Scientist: A tryptophan sits on a strand at the site on this target, a response regulator transcription factor from Bacteroidota. What faces it?

Colleague: The first strand and adjoining loop of an 85-residue minibinder. Every structure we discuss, and every gain, loss or tie, is a computational estimate rather than a measurement.

Scientist: The target sequence is MSDNPIFLCGSTPGEVMREGYYHYVNNVPESDLHLLKKINDVGFDFFGNLDAEDRLKYSISYDFHLKQPGNKPLLVNHKLKPLLLDKFSNPWIALCLVSMSSHANSGNIRFKSDEDGKQFEYDLDKDIWVETPRIKLKPREKDILLFSAQGLTMDQIADRLYVSIDTVKFHKKQIFSKLKVKSITEATALAIELSLF

The starting binder is RSPPVMVMIYDFGSPEMIVIYVSSDDEDYRLVLIRKNKRLYIRVKEDGERELVAVLNFDDVSEEEIDEILKAIKEFLKEDGVKIR

In silico complex, binder last:
């Protein structure tokens, strides 16, 4: 299992290293290949419009599917942060983090600044970047919200997470404060709309 | 259990990707970042053993820039819950 994780699509780490970028071309469904081309276009355009001193302050994230041998395609999240620029201020070395996506669909294209909290989302329908507020739920807050959406009571949530009911109440208060809502029903609806799961 | 993650280095001047960390549900991999002589050694610690997976050479980069890069890597990985040394 450890030698063939789900993000390698049935390949070994050595095979992925030799394939390089073609690993994605070979393992991404056709519909999402078009999306990845779009992401490259709009992402490099956004990056190129940044002042050079800001280019290392931003990272991009987006979701797309990877094929799985014998299984449904897996929706992954891809976060990419430039670490070094070349002499023309283009990306040279970048760090990429691949994880399971918390969203339902491909896309969710975002630029985020490490320093000033600015966040931009690409609106694929309007074909523009839109600055959006940056809301972030902690892992325990996501768990509580998901269990609440499934209909579990605070007692049941506390039992599931091996914490006290007061701890669950504390986290619910934090969720409400972050989302500026008054109920778990509102919190769930807004979190779905904003893809915070 | 931590969700599965993969960490890579892209070199836009080369077609290669460097896979430096892959976690799974049953394994306790630890990413170890060691800076020495303008080099960043990237190792995975598995069951008490360390395996070298990458070396980034920064001969053309100032010491202050290398410090900033190391900080950025750690913050980026930490933000998404990846365990680092």
């Amino acid at each position: 299992m450890s030698d063939n994780p789900i993000f390698l699509c049935g390949s070994t780490p050595g095979e992925v290293m030799r394939e390089g970028y073609y690993h994605y071309v070979n393992n991404v469904p056709e519909s999402d290949l078009h999306l990845l081309k779009k992401i490259n276009d709009v992402g490099f355009d956004f990056f190129g419009n940044l002042d050079a001193e800001d280019r290392l302050k931003y990272s991009i994230s987006y979701d797309f599917h990877l094929k799985q041998p014998g299984n449904k395609p897996l929706l992954v999240n891809h976060k990419l942060k430039p670490l070094l620029l070349d002499k023309f201020s283009n990306p040279w070395i970048a760090l990429c983090l691949v994880s399971m996506s918390s969203h339902a669909n491909s896309g969710n294209i975002r630029f985020k600044s490490d320093e000033d909290g600015k966040q931009f989302e690409y609106d694929l329908d309007k074909d523009i970047w839109v600055e959006t507020p940056r809301i972030k739920l902690k892992p325990r807050e996501k768990d509580i919200l998901l269990f609440s959406a499934q209909g579990l009571t605070m007692d049941q949530i506390a039992d599931r997470l091996y914490v006290s009911i007061d701890t669950v109440k504390f986290h619910k208060k934090q969720i409400f404060s972050k989302l500026k809502v008054k109920s778990i029903t509102e919190a769930t609806a807004l979190a779905i709309e904003l893809s915070l799961f | 259990r931590s969700p599965p993650v993969m960490v890579m280095i892209y070199d836009f001047g080369s077609p290669e990707m460097i896979v430096i960390y892959v976690s799974s549900d049953d394994e306790d991999y630890r990413l170890v970042l060691i800076r020495k002589n303008k080099r960043l050694y990237i190792r995975v610690k598995e069951d008490g053993e360390r395996e070298l997976v990458a070396v980034l050479n920064f001969d053309d980069v100032s010491e202050e820039e290398i410090d900033e890069i190391l900080k950025a890597i750690k913050e980026f990985l930490k933000e998404d819950g990846v365990k680092i040394r």

How do they meet?

Colleague: The binder's first strand pairs with the target's, making backbone hydrogen bonds to W92, A94, C96 and V98. Its helix covers target K79, K81, L83, L95 and L97. Each variant is compared with the parent, the best design so far.

Scientist: What happens with G13->R and I73->A?

Colleague: The pair is predicted to stabilize the complex and becomes the parent. In the binder loop, glycine only grazes target W92, whereas arginine lies against it, as its long, charged side chain often does with aromatic rings. On the helix, alanine keeps target L83 but loses L95. Neither edit is tested alone here, so the credit stays undivided.

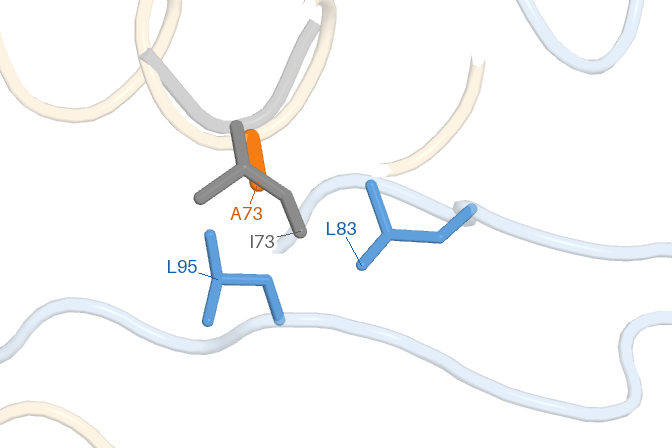
I73->A beside target L83 and L95, with the old side chain gray, the new one orange and target residues blue. Dashes in these pictures mark polar contacts in a single prediction; only those that persist from model to model count as bonds in the text.

Scientist: And I20->A with V82->L?

Colleague: The score is essentially unchanged, so the parent stays. Binder position 20, on the second strand, has no lasting target contact with either residue, and loop position 82 only brushes target L97 either way.

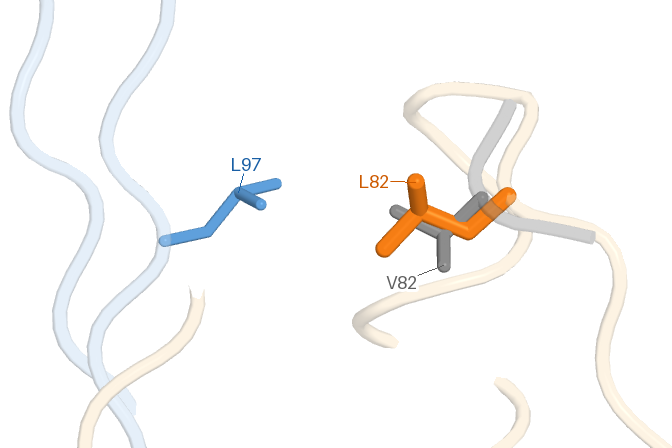
V82->L near target L97.

Scientist: What about V5->I, D11->K and A73->V?

Colleague: That variant is strongly disfavored by the calculation, and no reliable binding arrangement emerges. In the parent, strand residues V5 and D11 touch target L97 and I93, and A73 touches target L83. The charge reversal is the biggest chemical change, but any of the three could be responsible.

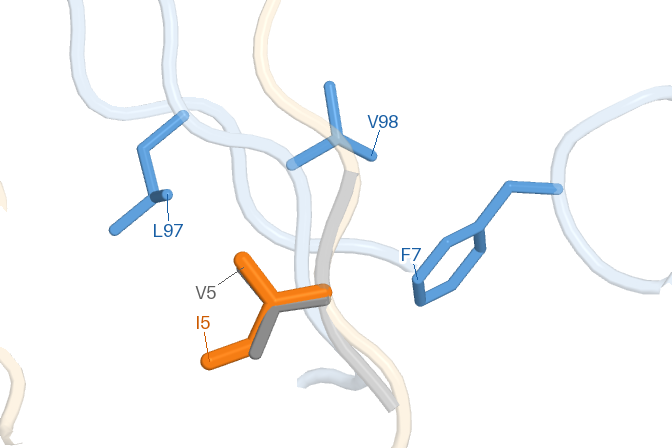
V5->I with target F7, L97 and V98.

Scientist: How do I9->T, F12->Y and R13->M fare?

Colleague: They rank far lower, with the binder's placement left uncertain. The parent's I9 rests on target L95, F12 nestles among target F44, P91, W92 and A94, and R13 lies on W92. Threonine and tyrosine bring hydroxyls into largely nonpolar contacts, a plausible but unproven cost.

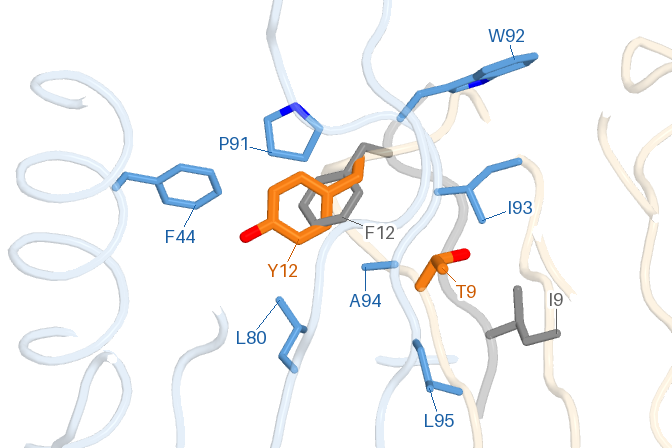
F12->Y and I9->T with target F44, L80 and P91 through L95.

Scientist: Suppose we take I9->V, D11->M and Y21->N.

Colleague: The result is markedly inferior by the score, without a dependable docked structure. Valine shortens the side chain facing target L95, methionine removes the charge beside target I93, and asparagine replaces the second-strand ring that meets target P5. Their effects cannot be separated.

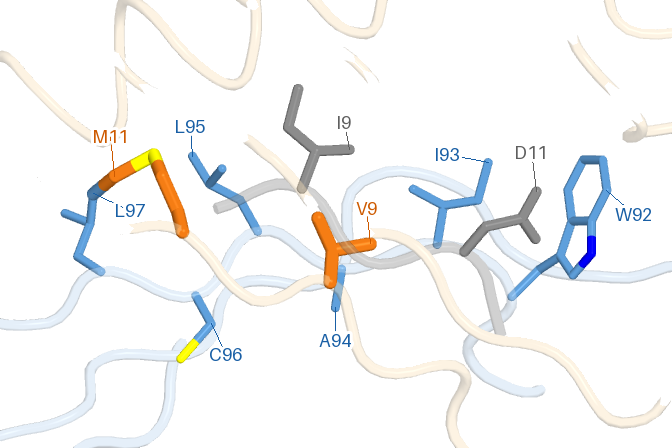
I9->V and D11->M along target W92 through L97.

Scientist: What does V5->F do by itself?

Colleague: It comes out about even and is not carried forward. Phenylalanine contacts target L97 just as valine does. A few contacts appear elsewhere, including a salt bridge from binder E79 to target K136, but extra nonpolar bulk at this end of the strand brings no evident benefit.

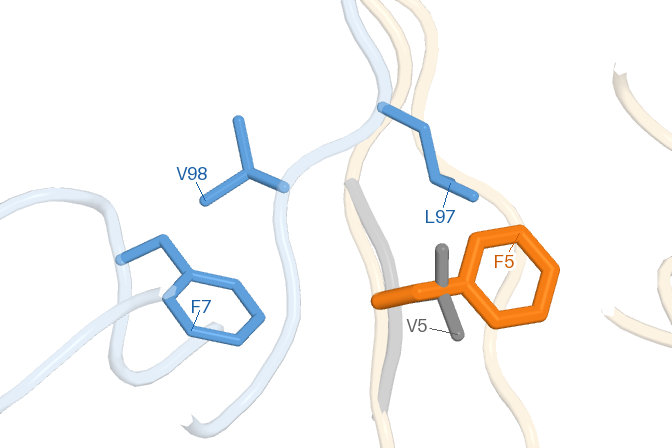
V5->F with target F7, L97 and V98.

Scientist: And I9->V together with F76->Q?

Colleague: This is computed to be highly unfavorable, and the prediction settles on no trustworthy pose. The helix residue F76 lies across target K79, K81 and L95. Lysine stems offer nonpolar surface that a ring may cover better than glutamine can. However, I9->V also appears in an earlier large loss, so it remains a suspect.

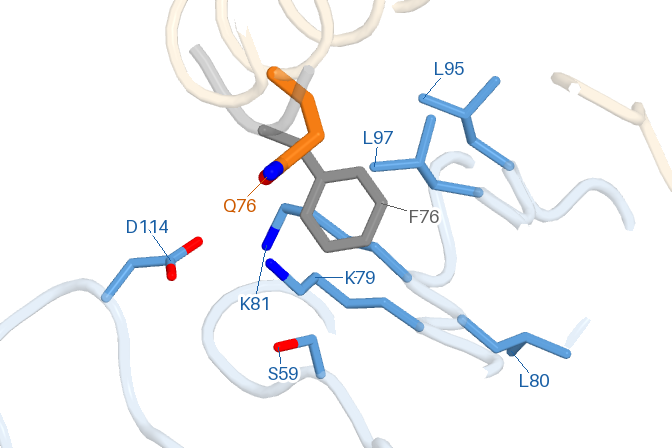
F76->Q with nearby target residues, including K79, K81 and L95.

Scientist: What about A73->M alone?

Colleague: Methionine is favored by the calculation and joins the parent. Alanine reaches only target L83, while methionine touches both L83 and L95. The starting isoleucine also reaches both, so methionine is not unique in that, but its flexible, nonpolar chain seems to fill the space better than alanine.

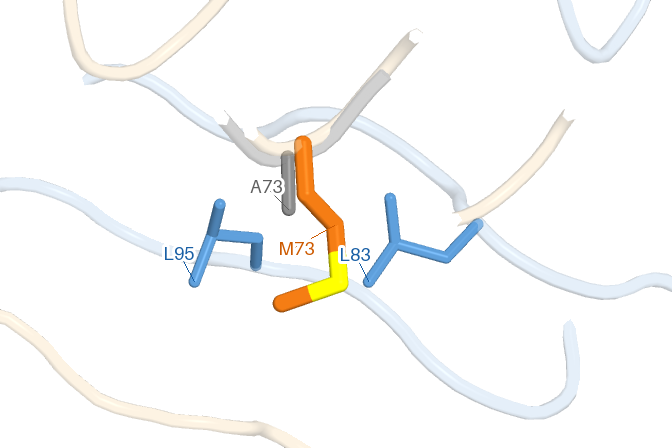
A73->M beside target L83 and L95.

Scientist: How does E16->L with L77->D turn out?

Colleague: It is predicted to destabilize the complex severely, leaving no convincing pose. Binder E16, on the second strand, only skims target M17 and G20, but L77 on the helix sits against target L95. Burying a carboxylate beside leucine is the likelier problem, though that is an inference.

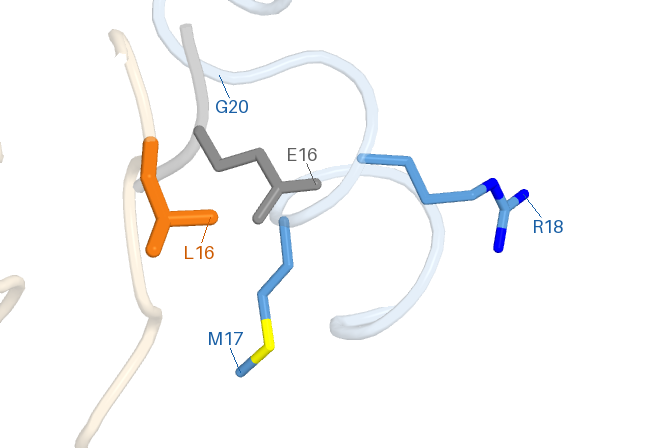
E16->L near target M17, R18 and G20.

Scientist: What comes of P4->N, F12->I and E27->L?

Colleague: They rank much lower. Binder position 4 still touches target F7, and loop position 27 stays off the target. At 12, isoleucine keeps the backbone hydrogen bond to target W92 and contact with P91 and W92, but loses F44, L80 and A94. That suggests the ring's reach matters, although the edit is not isolated.

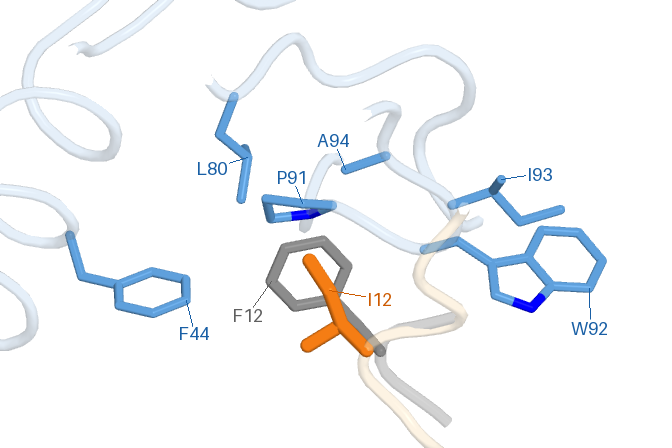
F12->I with target F44, L80 and P91 through A94.

Scientist: And E27->Q plus F76->Y?

Colleague: That pair is inferior by the score. Glutamine makes only glancing contact with target S2. Tyrosine keeps target S59, K81, L95 and L97 but loses K79. Perhaps the hydroxyl shifts the ring, yet new contacts appear elsewhere, so the contacts do not fully explain the decline.

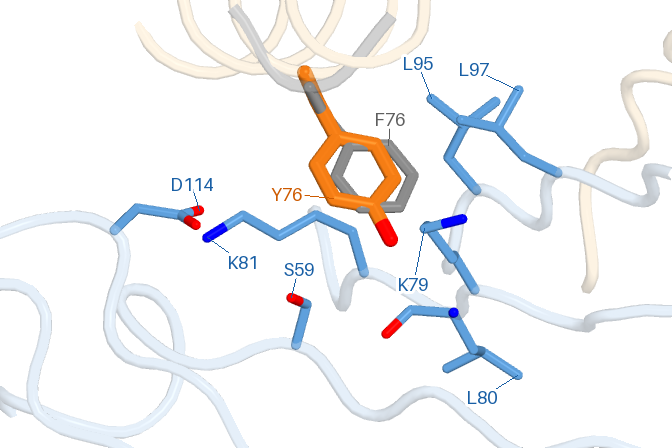
F76->Y with surrounding target residues, including S59, K79, K81, L95 and L97.

Scientist: What about V7->Y, R13->I and L77->Y?

Colleague: The calculation heavily disfavors them and cannot place the binder with confidence. The parent's V7 and L77 meet target L97 and L95, where tyrosines might crowd the junction of strand and helix. Isoleucine also replaces the arginine on target W92, so the cause is unresolved.

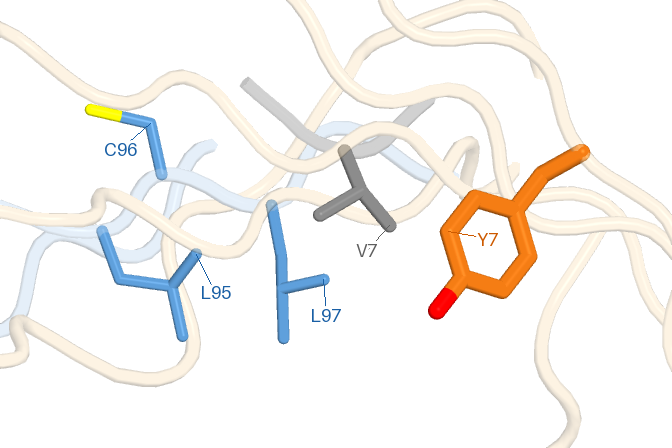
V7->Y laid onto the parent's pose, with target L95, C96 and L97.

Scientist: How do M6->L, E68->N and K78->R compare?

Colleague: They are computed to be favorable and form the new parent. On the first strand, leucine preserves the backbone hydrogen bond to target V98 and the packing with F7 and V98, while adding L8. Its branched shape may suit that nonpolar patch. Helix positions 68 and 78 make no sustained target contact before or after, but could contribute indirectly.

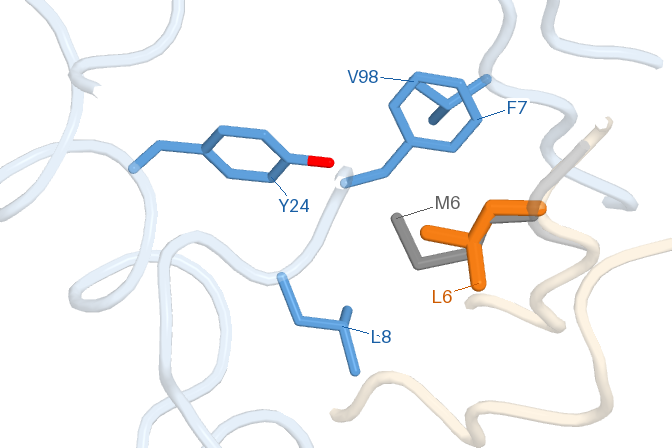
M6->L with target F7, L8, Y24 and V98.

Scientist: And V5->R, Y10->F and P15->G?

Colleague: This variant ranks higher and takes over as the parent. Arginine keeps target L97, probably through its nonpolar stem, and extends to S99. Phenylalanine retains the backbone hydrogen bond to target A94 and adds packing on C96. Glycine gives up proline's faint contact with target G20 and Y21. Other contacts come and go, and no single edit can claim the gain.

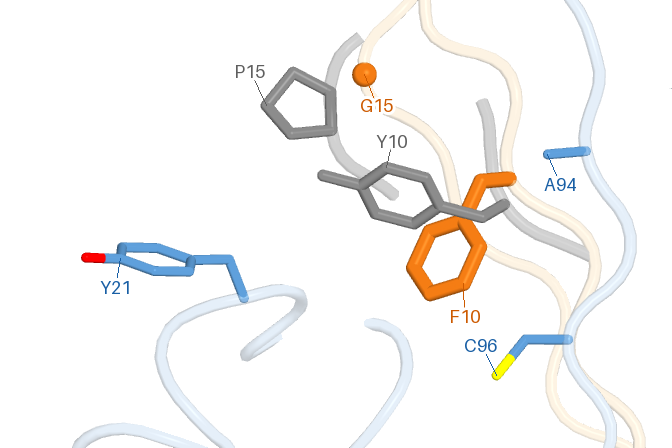
Y10->F and P15->G with target Y21, A94 and C96.

Scientist: What happens with S2->N, M73->A and D80->N?

Colleague: They are predicted to destabilize the complex. Binder position 2 stays clear of the target, and alanine at 73 loses target L95. On the helix, asparagine at 80 still touches target K79 and L97 but, being neutral, cannot keep aspartate's salt bridge with K79. Either loss could matter.

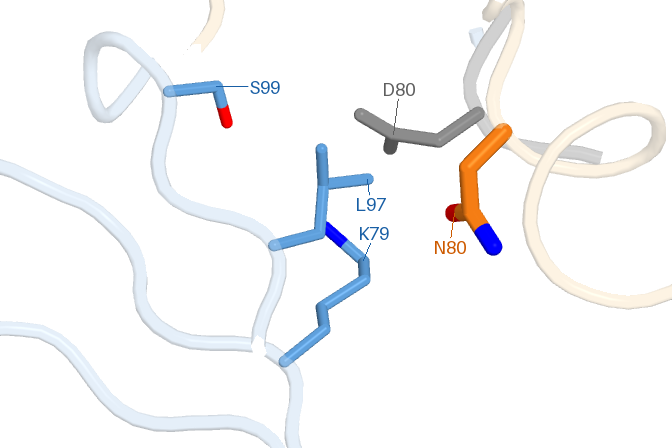
D80->N with target K79, L97 and S99.

Scientist: And M73->A on its own?

Colleague: It too ranks lower than the parent. Alanine holds target L83 but lets go of L95, and binder L77 loses target L97. This agrees with the earlier gain from methionine, and means the preceding decline cannot simply be blamed on D80->N.

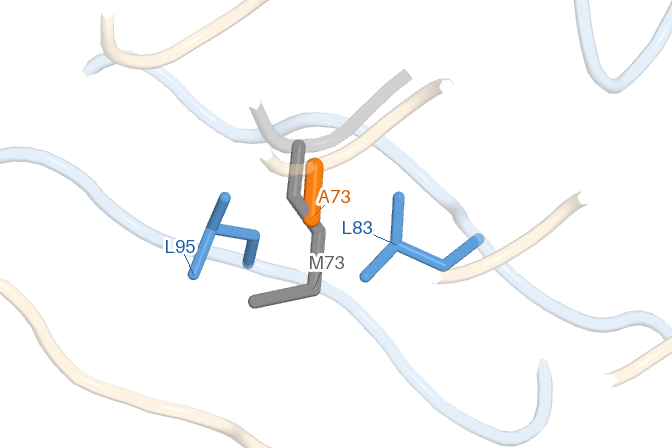
M73->A beside target L83 and L95.

Scientist: What does D80->S do alone?

Colleague: The change is computed to be unfavorable. Aspartate forms a salt bridge with target K79 and rests against L97, while the short, neutral serine hardly reaches either. Binder L77 also loses target L97. Both charge and reach probably contribute.

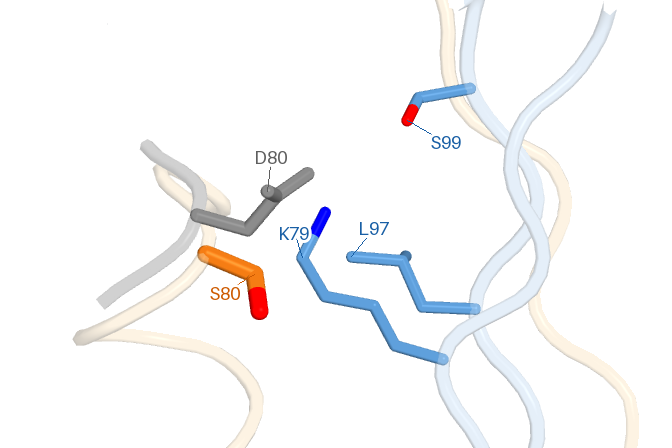
D80->S with target K79, L97 and S99.

Scientist: What about R5->V, R13->G and M73->I?

Colleague: Restoring those starting residues is strongly disfavored. Valine keeps target L97 but loses S99, and glycine nearly loses touch with target W92. Isoleucine contacts target L83 and L95, as methionine does. The result supports the parent's three residues as a group, without apportioning the effect.

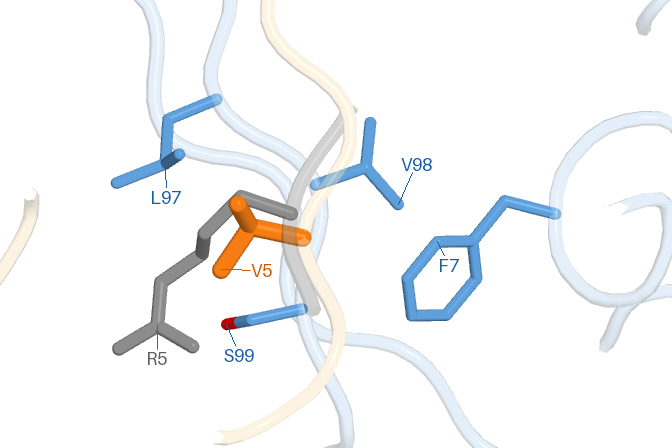
R5->V with target F7, L97, V98 and S99.

Scientist: Which design is best overall?

Colleague: The standing parent, which ranks far above the start and has a confidently predicted interface. Relative to the start, it carries V5->R, M6->L, Y10->F, G13->R, P15->G, E68->N, I73->M and K78->R.

Its sequence is RSPPRLVMIFDFRSGEMIVIYVSSDDEDYRLVLIRKNKRLYIRVKEDGERELVAVLNFDDVSEEEIDNILKAMKEFLREDGVKIR

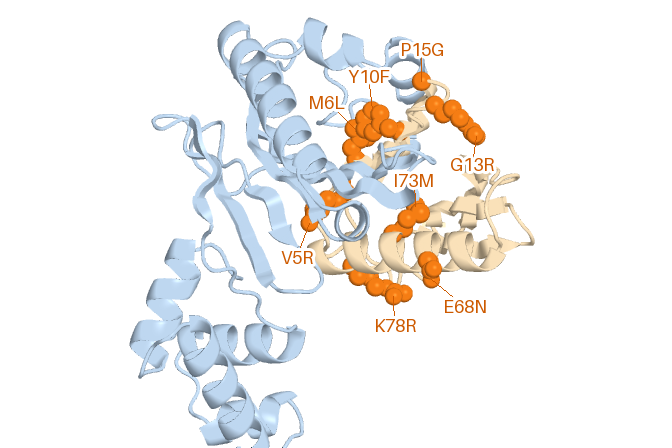
The final complex, with the target pale blue, the binder pale orange and side chains that differ from the start as orange spheres.

Scientist: So what does this target want from a binder?

Colleague: The predictions favor strand pairing, with binder positions 6, 8, 10 and 12 hydrogen bonding to the backbone of target V98, C96, A94 and W92. Nonpolar side chains suit those positions, including leucine at 6 and phenylalanine at 10 and 12. Arginines at 5 and 13 reach target S99 and W92. These preferences all come from combined edits.

The clearest evidence is on the helix, where the calculation prefers methionine to alanine at 73, spanning target L83 and L95, and aspartate to serine at 80, beside target K79. Between them, the favored design keeps F76 over target K79 and K81, and L77 against target L95 and L97.

Avoid trimming 73 to alanine or 80 to serine. More tentatively, since these edits never come alone, the predictions argue against replacing binder I9, D11 or F12, or putting polar groups at 76 and 77.